Researcher: The target is the heme-degrading monooxygenase HmoA from Thermomonosporaceae: MAQVKVSARDTSQRSEIRVLVYLREPEGERGVIAEAYGRARELLEGTPGLRGDQLLRSVTDPRRFTLVMEWESRRAYAAWEKAHRERGHRSPLRPYQDRERPGGHYEVFALAAGRTFRQGDAVGVSP

The starting antibody Fv, numbered sequentially along each chain, is: VH: QVQLQETGGGLVQPGASMKLSCKASGFTINNYNIYWVRQRPGQGLEWVAWIEAGSDVNDYNDKVKGRATITRDTSSNTAYLQMSSLTSEDTAVYYCARLETNKAYWGQGTTVTVSS VL: DIVLTQTPLTLPVSPGQRATISCRASQSGLYFGDIKIQWYQQKPGQPPKLLVYWTSKLASGVPARFSGSGSGTDFTLTIHPVEPEDFATYFCQQGSVLSLTFGGGTKLEIK

A model of the two together, with the target as the first chain:
């Protein structure tokens, strides 16, 4: 018996993606991006296929931020995005997206390669 | 020179299956997203399927989902579109394409005619 | 899916004149981003040829008489001046990470 649906789904789920949303804090409005990210996290809780999200702040230009979303697959992200877009929902972070950024204000990447080296948080982990 | 060439079209009876080929030359097909797009007579363009560079990740237009399969053979540098349960609504010129942000390469197209 | 509606369906124009082709998107944006439009030219019996990407950027080798513009839901392709080789059908297109959507086409005809 062919396991076409199972095999196709497993193959599709190997192609993780990352969505980077580039943000800039308005002059004189400190903390607004962190607050908006807090709201975005609440809306994202329990989202099928979302593996994680992080808010990064540039060390050289502290008014610049980047949201990183980790999706298990292109299909999972696309389904979520379409559902919210069609209902008229927009990101709480959308007002802060850096539309003047030369490379665009968000970008979707397929995970081409990667690994994570875990160094233990425990002091005394021997090599 | 980047080229794509479709073959496998022709006259097909309703309910039958087809397999279209897209031979790439001038580039390694596995390194690029490959799309199938069709154009019904007198109509506009309609996306059918894509397959992702460097993986087996793929997807399909809802109109063909469940009866279409896109694949790639890296050894022959060729992509394929198989479709079953063909109807007259599948009559079209089928293009394969390498579509990027600022570049697009299309084949010449192969015509599939579904009629009794 | 986002529906793209092109107007007019047929645009008669004389060589040397300006042609303006409209594309309207059913939604003004994506969850994180704005709609970006590609424009294609297609002559009978030939595959489409990319003219404009990301709404306003010309593809390589495309003459400067072609230009794209727009934002939100409203986008245009402008040809000025129209040359004899420009009589063809034009399609707008947008894409997501999953699918592509095309407008229905505008046939540019000699007046």
């Amino acid at each position: 018996m062919a396991q076409v649906k199972v095999s196709a789904r497993d193959t599709s789920q190997r192609s993780e993606i990352r969505v980077l949303v580039y943000l800039r804090e308005p002059e004189g409005e400190r903390g607004v991006i962190a607050e908006a990210y807090g709201r975005a996290r609440e809306l994202l809780e329990g989202t099928p296929g979302l593996r994680g999200d992080q808010l990064l702040r540039s060390v050289t230009d502290p008014r610049r931020f980047t949201l990183v979303m980790e999706w298990e697959s292109r299909r999972a992200y696309a389904a979520w995005e379409k559902a919210h877009r069609e209902r008229g929902h927009r990101s709480p972070l959308r007002p802060y997206q850096d539309r003047e950024r030369p490379g665009g204000h968000y970008e979707v990447f397929a995970l081409a390669a990667g690994r994570t080296f875990r160094q233990g948080d425990a002091v005394g982990v021997s090599p | 020179q980047v080229q794509l060439q479709e073959t496998g079209g022709g006259l097909v009876q309703p309910g039958a299956s087809m397999k279209l080929s897209c031979k790439a030359s001038g580039f390694t097909i596995n390194n690029y997203n490959i799309y199938w797009v069709r154009q019904r007579p007198g109509q506009g363009l309609e996306w059918v399927a894509w397959i992702e560079a460097g993986s087996d990740v793929n997807d399909y237009n809802d109109k063909v989902k469940g009866r279409a399969t896109i694949t790639r053979d890296t050894s022959s540098n060729t992509a394929y579109l198989q479709m079953s349960s063909l109807t007259s609504e599948d009559t079209a010129v089928y293009y394969c394409a390498r579509l990027e942000t600022n570049k697009a390469y299309w084949g010449q197209g192969t015509t599939v005619t579904v009629s009794s | 899916d986002i529906v793209l509606t092109q107007t007019p369906l047929t645009l008669p124009v004389s060589p040397g004149q300006r042609a303006t082709i409209s594309c309207r998107a059913s939604q003004s944006g994506l969850y994180f981003g704005d709609i970006k439009i590609q424009w294609y030219q297609q002559k009978p019996g030939q595959p489409p040829k990319l003219l404009v990407y990301w709404t306003s950027k010309l593809a390589s080798g495309v003459p400067a008489r072609f230009s794209g513009s727009g934002s939100g839901t409203d986008f245009t392709l402008t040809i000025h001046p129209v040359e004899p080789e420009d009589f063809a059908t034009y399609f707008c297109q947008q894409g997501s990470v999953l699918s592509l959507t095309f407008g229905g086409g505008t046939k540019l005809e000699i007046k």

Modeller: All structures and binding effects here come from computed models of the complex, not from measurement.

Researcher: What does heavy D56Y + light L98N do? Heavy D56 in CDR-H2 has no steady contact, and light L98 in CDR-L3 rests against target A78.

Modeller: Predicted binding is about the same, so the starting design remains the current lead. The tyrosine reaches target R14 and the asparagine still meets A78, while light F32 loses target Y77. Gain and loss may cancel.

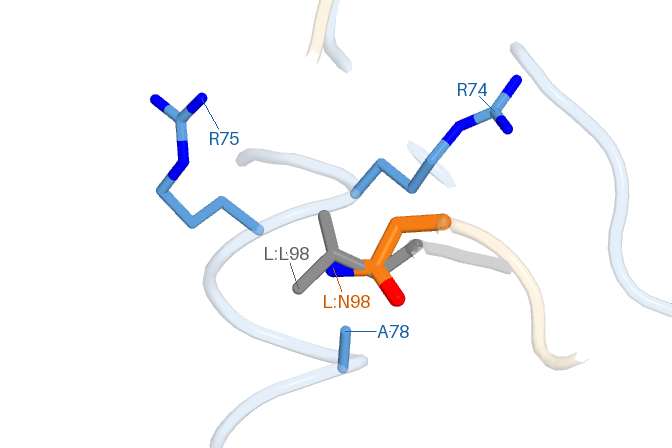
Light L98N near target R74, R75 and A78, with the old side chain gray, the new one orange and target residues blue. In every panel, a dashed line is a polar contact in that particular model; the text follows the consensus of the predictions, so the two can differ.

Researcher: And light G29S, in CDR-L1? The glycine's backbone hydrogen-bonds to target R90.

Modeller: This is a better predicted binder and becomes the current lead. Serine hydrogen-bonds to R90 through its side chain, suggesting that a small polar group suits this arginine-rich patch.

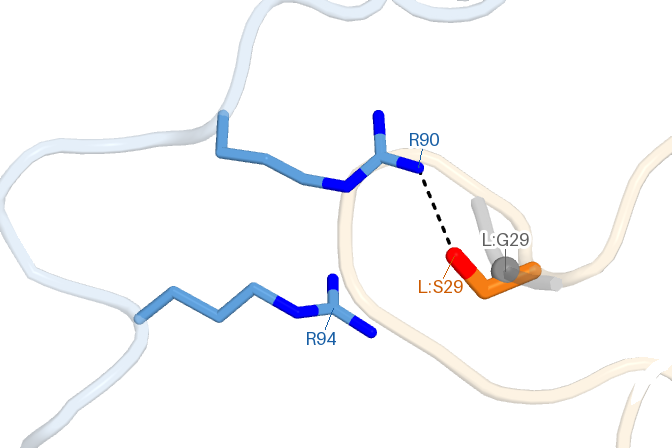
Light G29S with target R90 and R94.

Researcher: What if light S29W replaces that serine and its bond to target R90?

Modeller: That is expected to hurt, so serine stays. Tryptophan lies against target G88, R90 and R94 but lacks the hydrogen bond. Its bulk is probably a poor substitute among charged side chains.

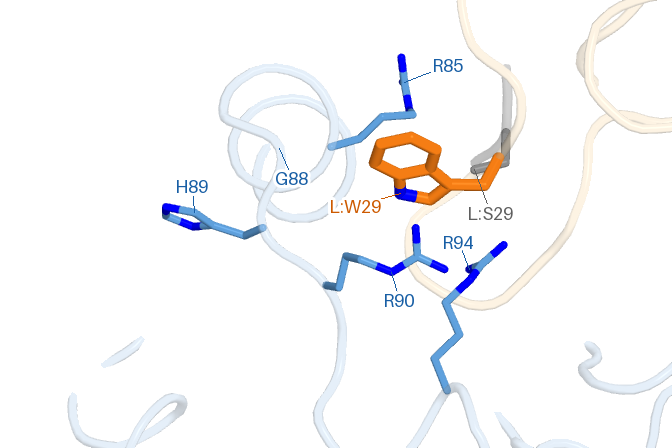
Light S29W with target G88, R90 and R94.

Researcher: How about light V97M + L98P? Light V97 touches target Y77, A78 and V108 and bonds to R74 through its backbone. Light L98 touches target R74 and A78.

Modeller: The candidate is a far poorer predicted binder and is dropped. It has no reliable placement on the target, so there are no contacts to interpret. Proline might distort CDR-L3, or methionine might crowd it.

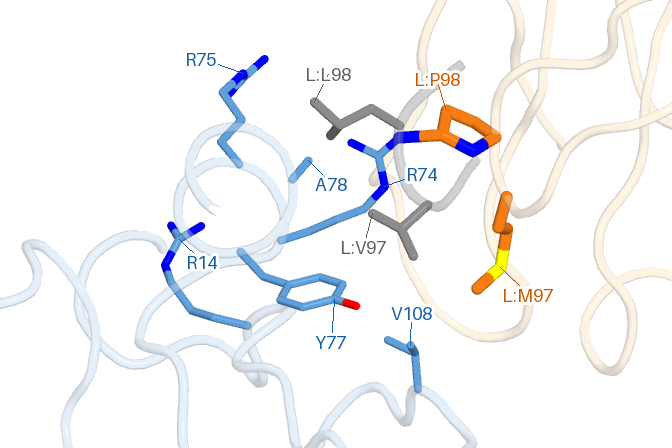
Light V97M + L98P with target R74, Y77, A78 and V108.

Researcher: Next is light Y31W + G33R. Light Y31 sits among target W80, E81, H84 and H89 through S91, with backbone bonds to E81 and R94. Light G33 only grazes target R94, H105 and Y106.

Modeller: Together they are expected to help, and both join the current lead. Tryptophan extends to target L43, L44 and P92 and bonds backbone to backbone with S91. Arginine forms a salt bridge with target E81 and leans on Y106. Fuller packing and the new charge pair could both contribute.

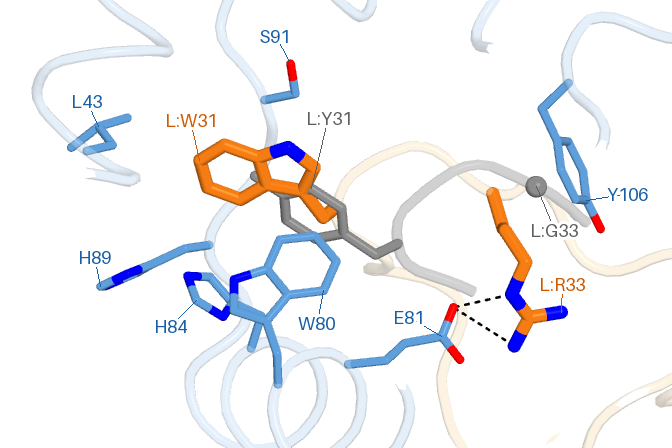
Light Y31W + G33R with target L43, W80, E81, S91 and Y106.

Researcher: What about heavy V57E + light L30G? Heavy V57 touches target R14. Light L30 rests on target R85, its backbone bonded to R94.

Modeller: This makes a better predicted binder, and both are kept. The glutamate forms a salt bridge with target R75. Glycine gives up the R85 contact but retains the R94 bond. Charge matching or a freer loop could explain the gain.

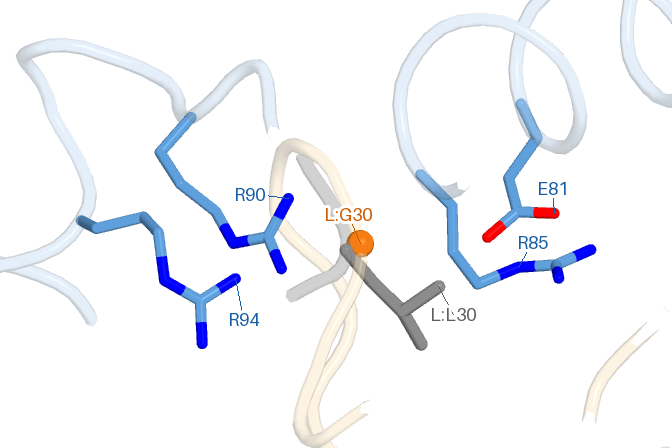
Light L30G with target R85, R90 and R94.

Researcher: And heavy N58W + light S29D? Heavy N58 has a backbone bond to target R75, and light S29 bonds to target R90 through both backbone and side chain.

Modeller: Predicted binding hardly moves, and the current lead stands. Both backbone bonds survive, and aspartate pairs with target R94, but light V97 loses target R74 and V108. The salt bridge may merely replace serine's hydrogen bond.

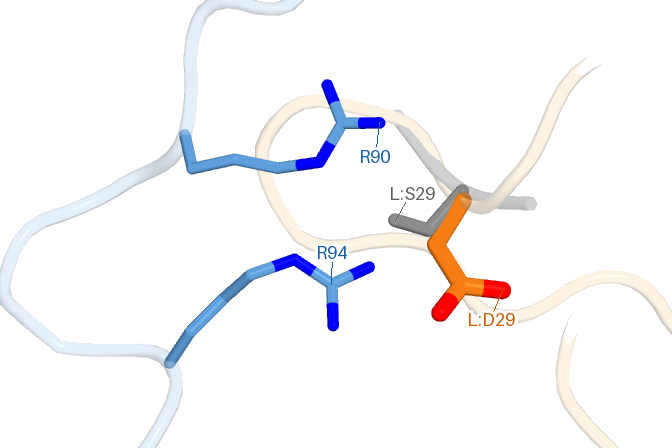
Light S29D with target R90 and R94.

Researcher: What happens with light W31M + D34S? Light W31 fills the pocket around target L44, W80 and H84. Light D34 touches target H105 and forms salt bridges with R94 and R99.

Modeller: The pair is expected to hurt badly and is set aside. No dependable bound arrangement emerges. Removing both a large ring and a charge plausibly unseats CDR-L1, though their shares cannot be separated.

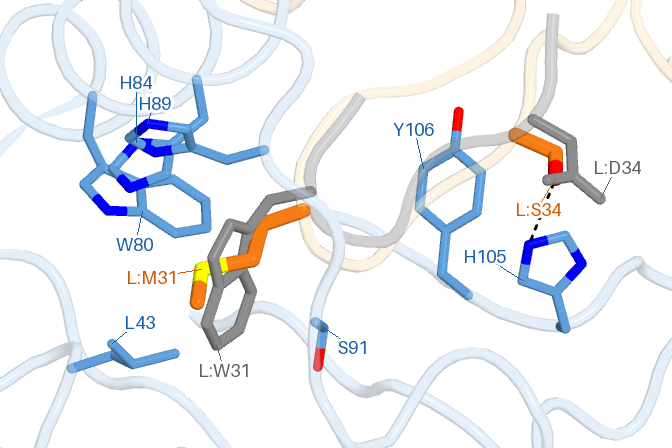
Light W31M + D34S with target W80, H84, S91 and H105.

Researcher: How does light G95D + L98F fare? Light G95 has no lasting contact, while light L98 touches target R74 and A78.

Modeller: It is a better predicted binder and takes over as the current lead. Phenylalanine adds target Y77, and heavy E57 now pairs with target R74. The ring may cover this helix more fully, but an indirect effect of the aspartate, which makes no steady contact, remains possible.

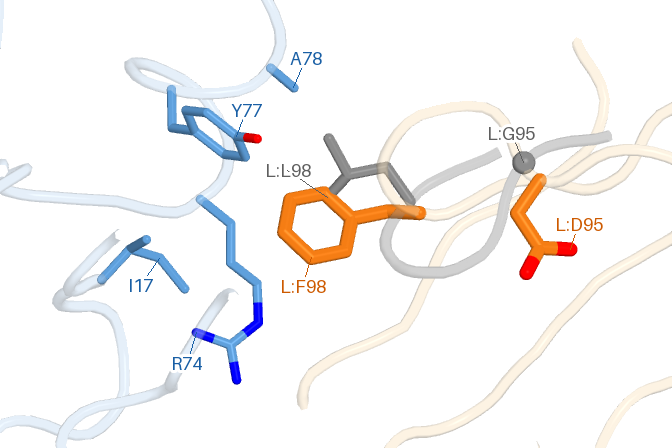
Light G95D + L98F with target I17, R74, Y77 and A78.

Researcher: What about heavy D56T alone? The aspartate has no regular partner on the target.

Modeller: The prediction is essentially unchanged, so aspartate stays. Threonine finds no partner either, suggesting this position contributes little.

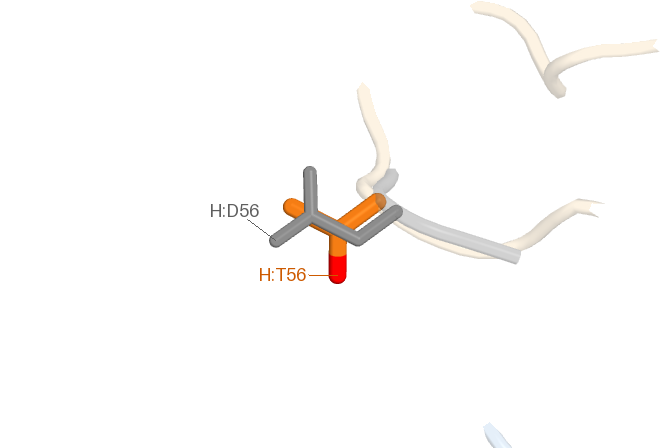
Heavy D56T, with no target residue close enough to draw.

Researcher: And light W31Y? The tryptophan touches target L44, W80, H84 and H89 through P92, with backbone bonds to S91 and R94.

Modeller: Returning to tyrosine gives a poorer predicted binder, so tryptophan is retained. Tyrosine keeps the S91 bond and picks up target E81, but loses L44, P92 and the R94 bond. This single change supports the idea that the larger ring fills the pocket better.

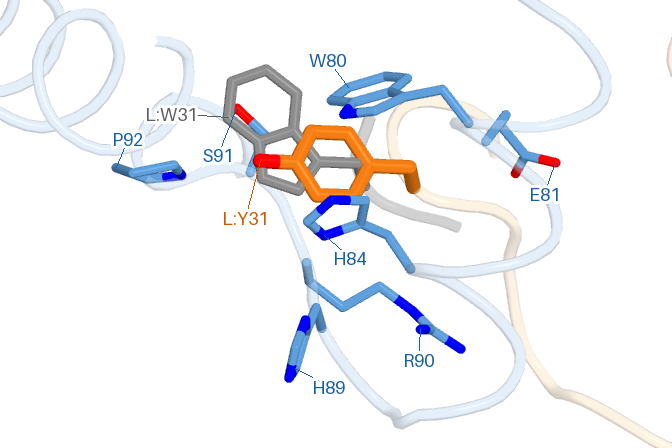
Light W31Y with target W80, E81, H84, S91 and P92.

Researcher: Next is light F32L + F98Y. Light F32 nestles against target V19, V21, Y77, W80 and Y106, with backbone bonds to Q97 and H105. Light F98 covers target R74, Y77 and A78.

Modeller: The candidate is a much poorer predicted binder, and both phenylalanines stay. Leucine keeps its other contacts but loses Y77, and tyrosine touches only R74. Heavy E57 also loses its salt bridge to target R74. Leucine may underfill its pocket, or the added hydroxyl may displace the CDR-L3 ring.

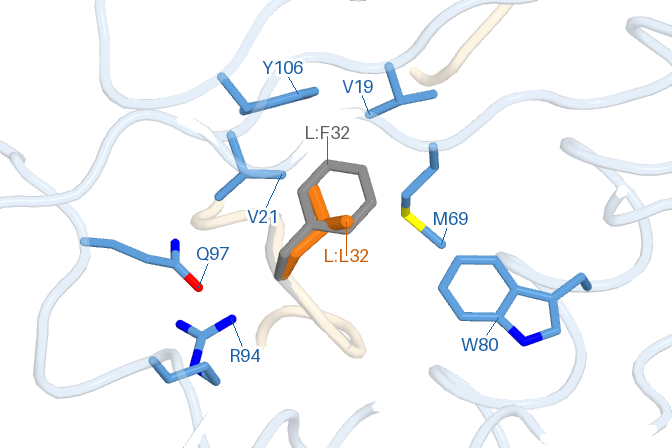
Light F32L with target V19, V21, W80 and Y106.

Researcher: What does light G30E do? The glycine's one contact is a backbone bond to target R94.

Modeller: It is expected to hurt severely, so glycine remains. Glutamate keeps that bond and touches target R85 without forming a salt bridge. Meanwhile, light S29 loses its bonds to target R90 and R94, and light W31 its bond to R94. The side chain seems to disturb the loop's fit, perhaps aggravated by the negative charge of nearby target E81.

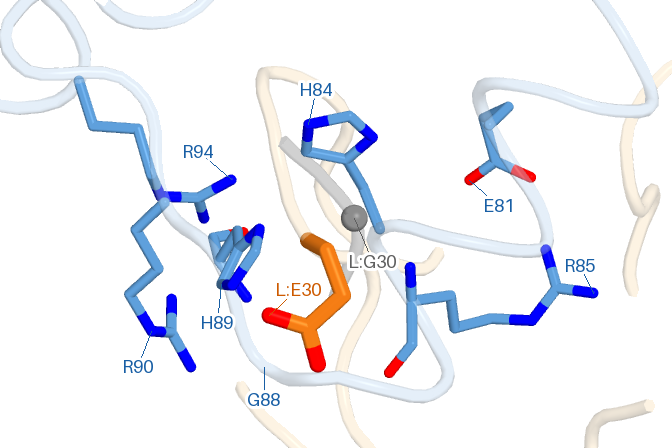
Light G30E with target E81, R85, R90 and R94.

Researcher: How about heavy E52Y + light S29D? Heavy E52 forms a salt bridge with target R74, and light S29 bonds to target R90 and R94.

Modeller: Expected binding stays about level, and neither is adopted. Tyrosine has no steady contact, while aspartate forms salt bridges with both R90 and R94. Charge pairing gained at one site may offset that lost at the other.

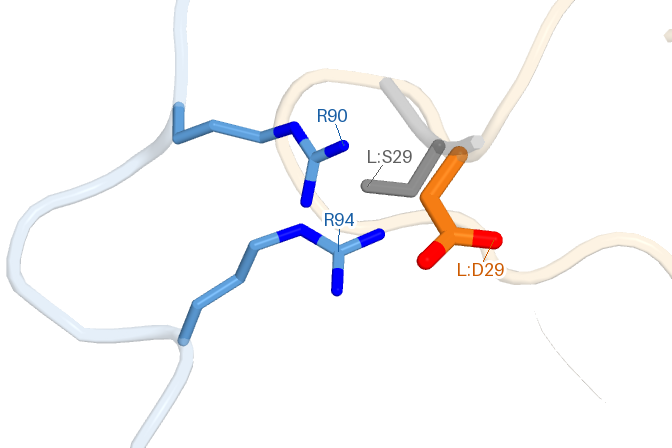
Light S29D with target R90 and R94.

Researcher: And light S28E + S29E? Both serines hydrogen-bond to target R90, and light S29 also to R94.

Modeller: These are expected to make little difference, so the serines stay. Light E28 pairs with target R90, and light E29 with R94. Salt bridges here may be worth no more than the hydrogen bonds they replace, given the cost of stripping water from charges.

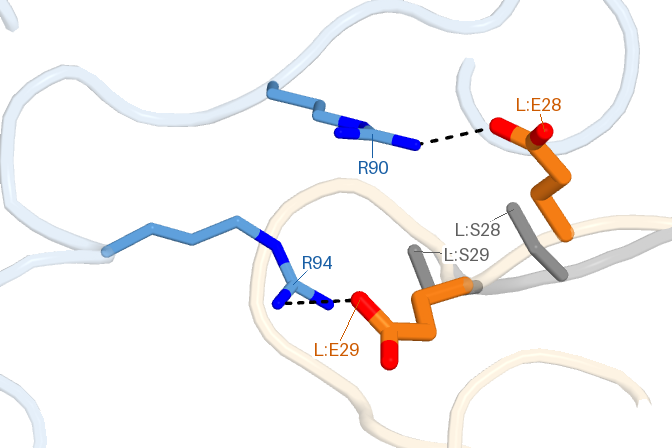
Light S28E + S29E with target R90 and R94.

Researcher: Which design comes out best overall?

Modeller: The one carrying heavy V57E and light G29S + L30G + Y31W + G33R + G95D + L98F. It is a far better predicted binder than the start, with a confidently modelled interface: VH: QVQLQETGGGLVQPGASMKLSCKASGFTINNYNIYWVRQRPGQGLEWVAWIEAGSDENDYNDKVKGRATITRDTSSNTAYLQMSSLTSEDTAVYYCARLETNKAYWGQGTTVTVSS VL: DIVLTQTPLTLPVSPGQRATISCRASQSSGWFRDIKIQWYQQKPGQPPKLLVYWTSKLASGVPARFSGSGSGTDFTLTIHPVEPEDFATYFCQQDSVFSLTFGGGTKLEIK

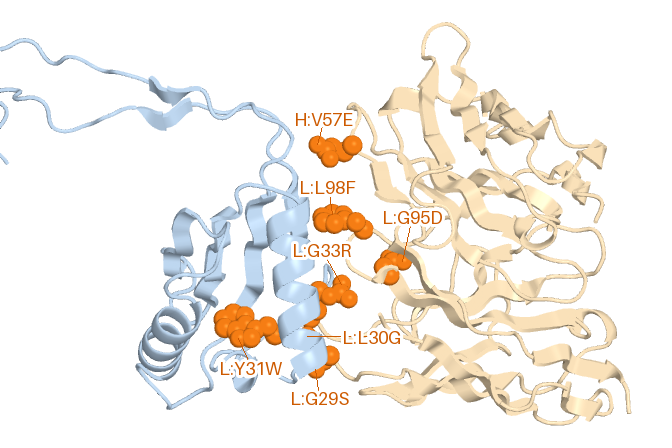
The final complex, with the target pale blue, the binder pale orange and side chains that differ from the start as orange spheres.

Researcher: What does this target want from a binder?

Modeller: The predictions favor an interface carried mainly by CDR-L1. Light W31 fills the pocket by target L44, W80 and P92, and light F32 meets target V19, V21 and Y106. Around them, light R33 pairs with target E81, and light D34 with target R94 and R99. Serine suffices at light 28 and 29, where acids bring no clear gain, and glycine suits light 30.

At the target helix bearing R74, Y77 and A78, the models favor light V97 and F98, with heavy E52 and E57 meeting the arginine's charge. Several of these preferences rest on paired changes.

The predictions argue against tryptophan at light 29, glutamate at light 30 and a smaller ring at light 31. They also disfavor the light pairs V97M + L98P, W31M + D34S and F32L + F98Y, though neither member of any pair can be singled out.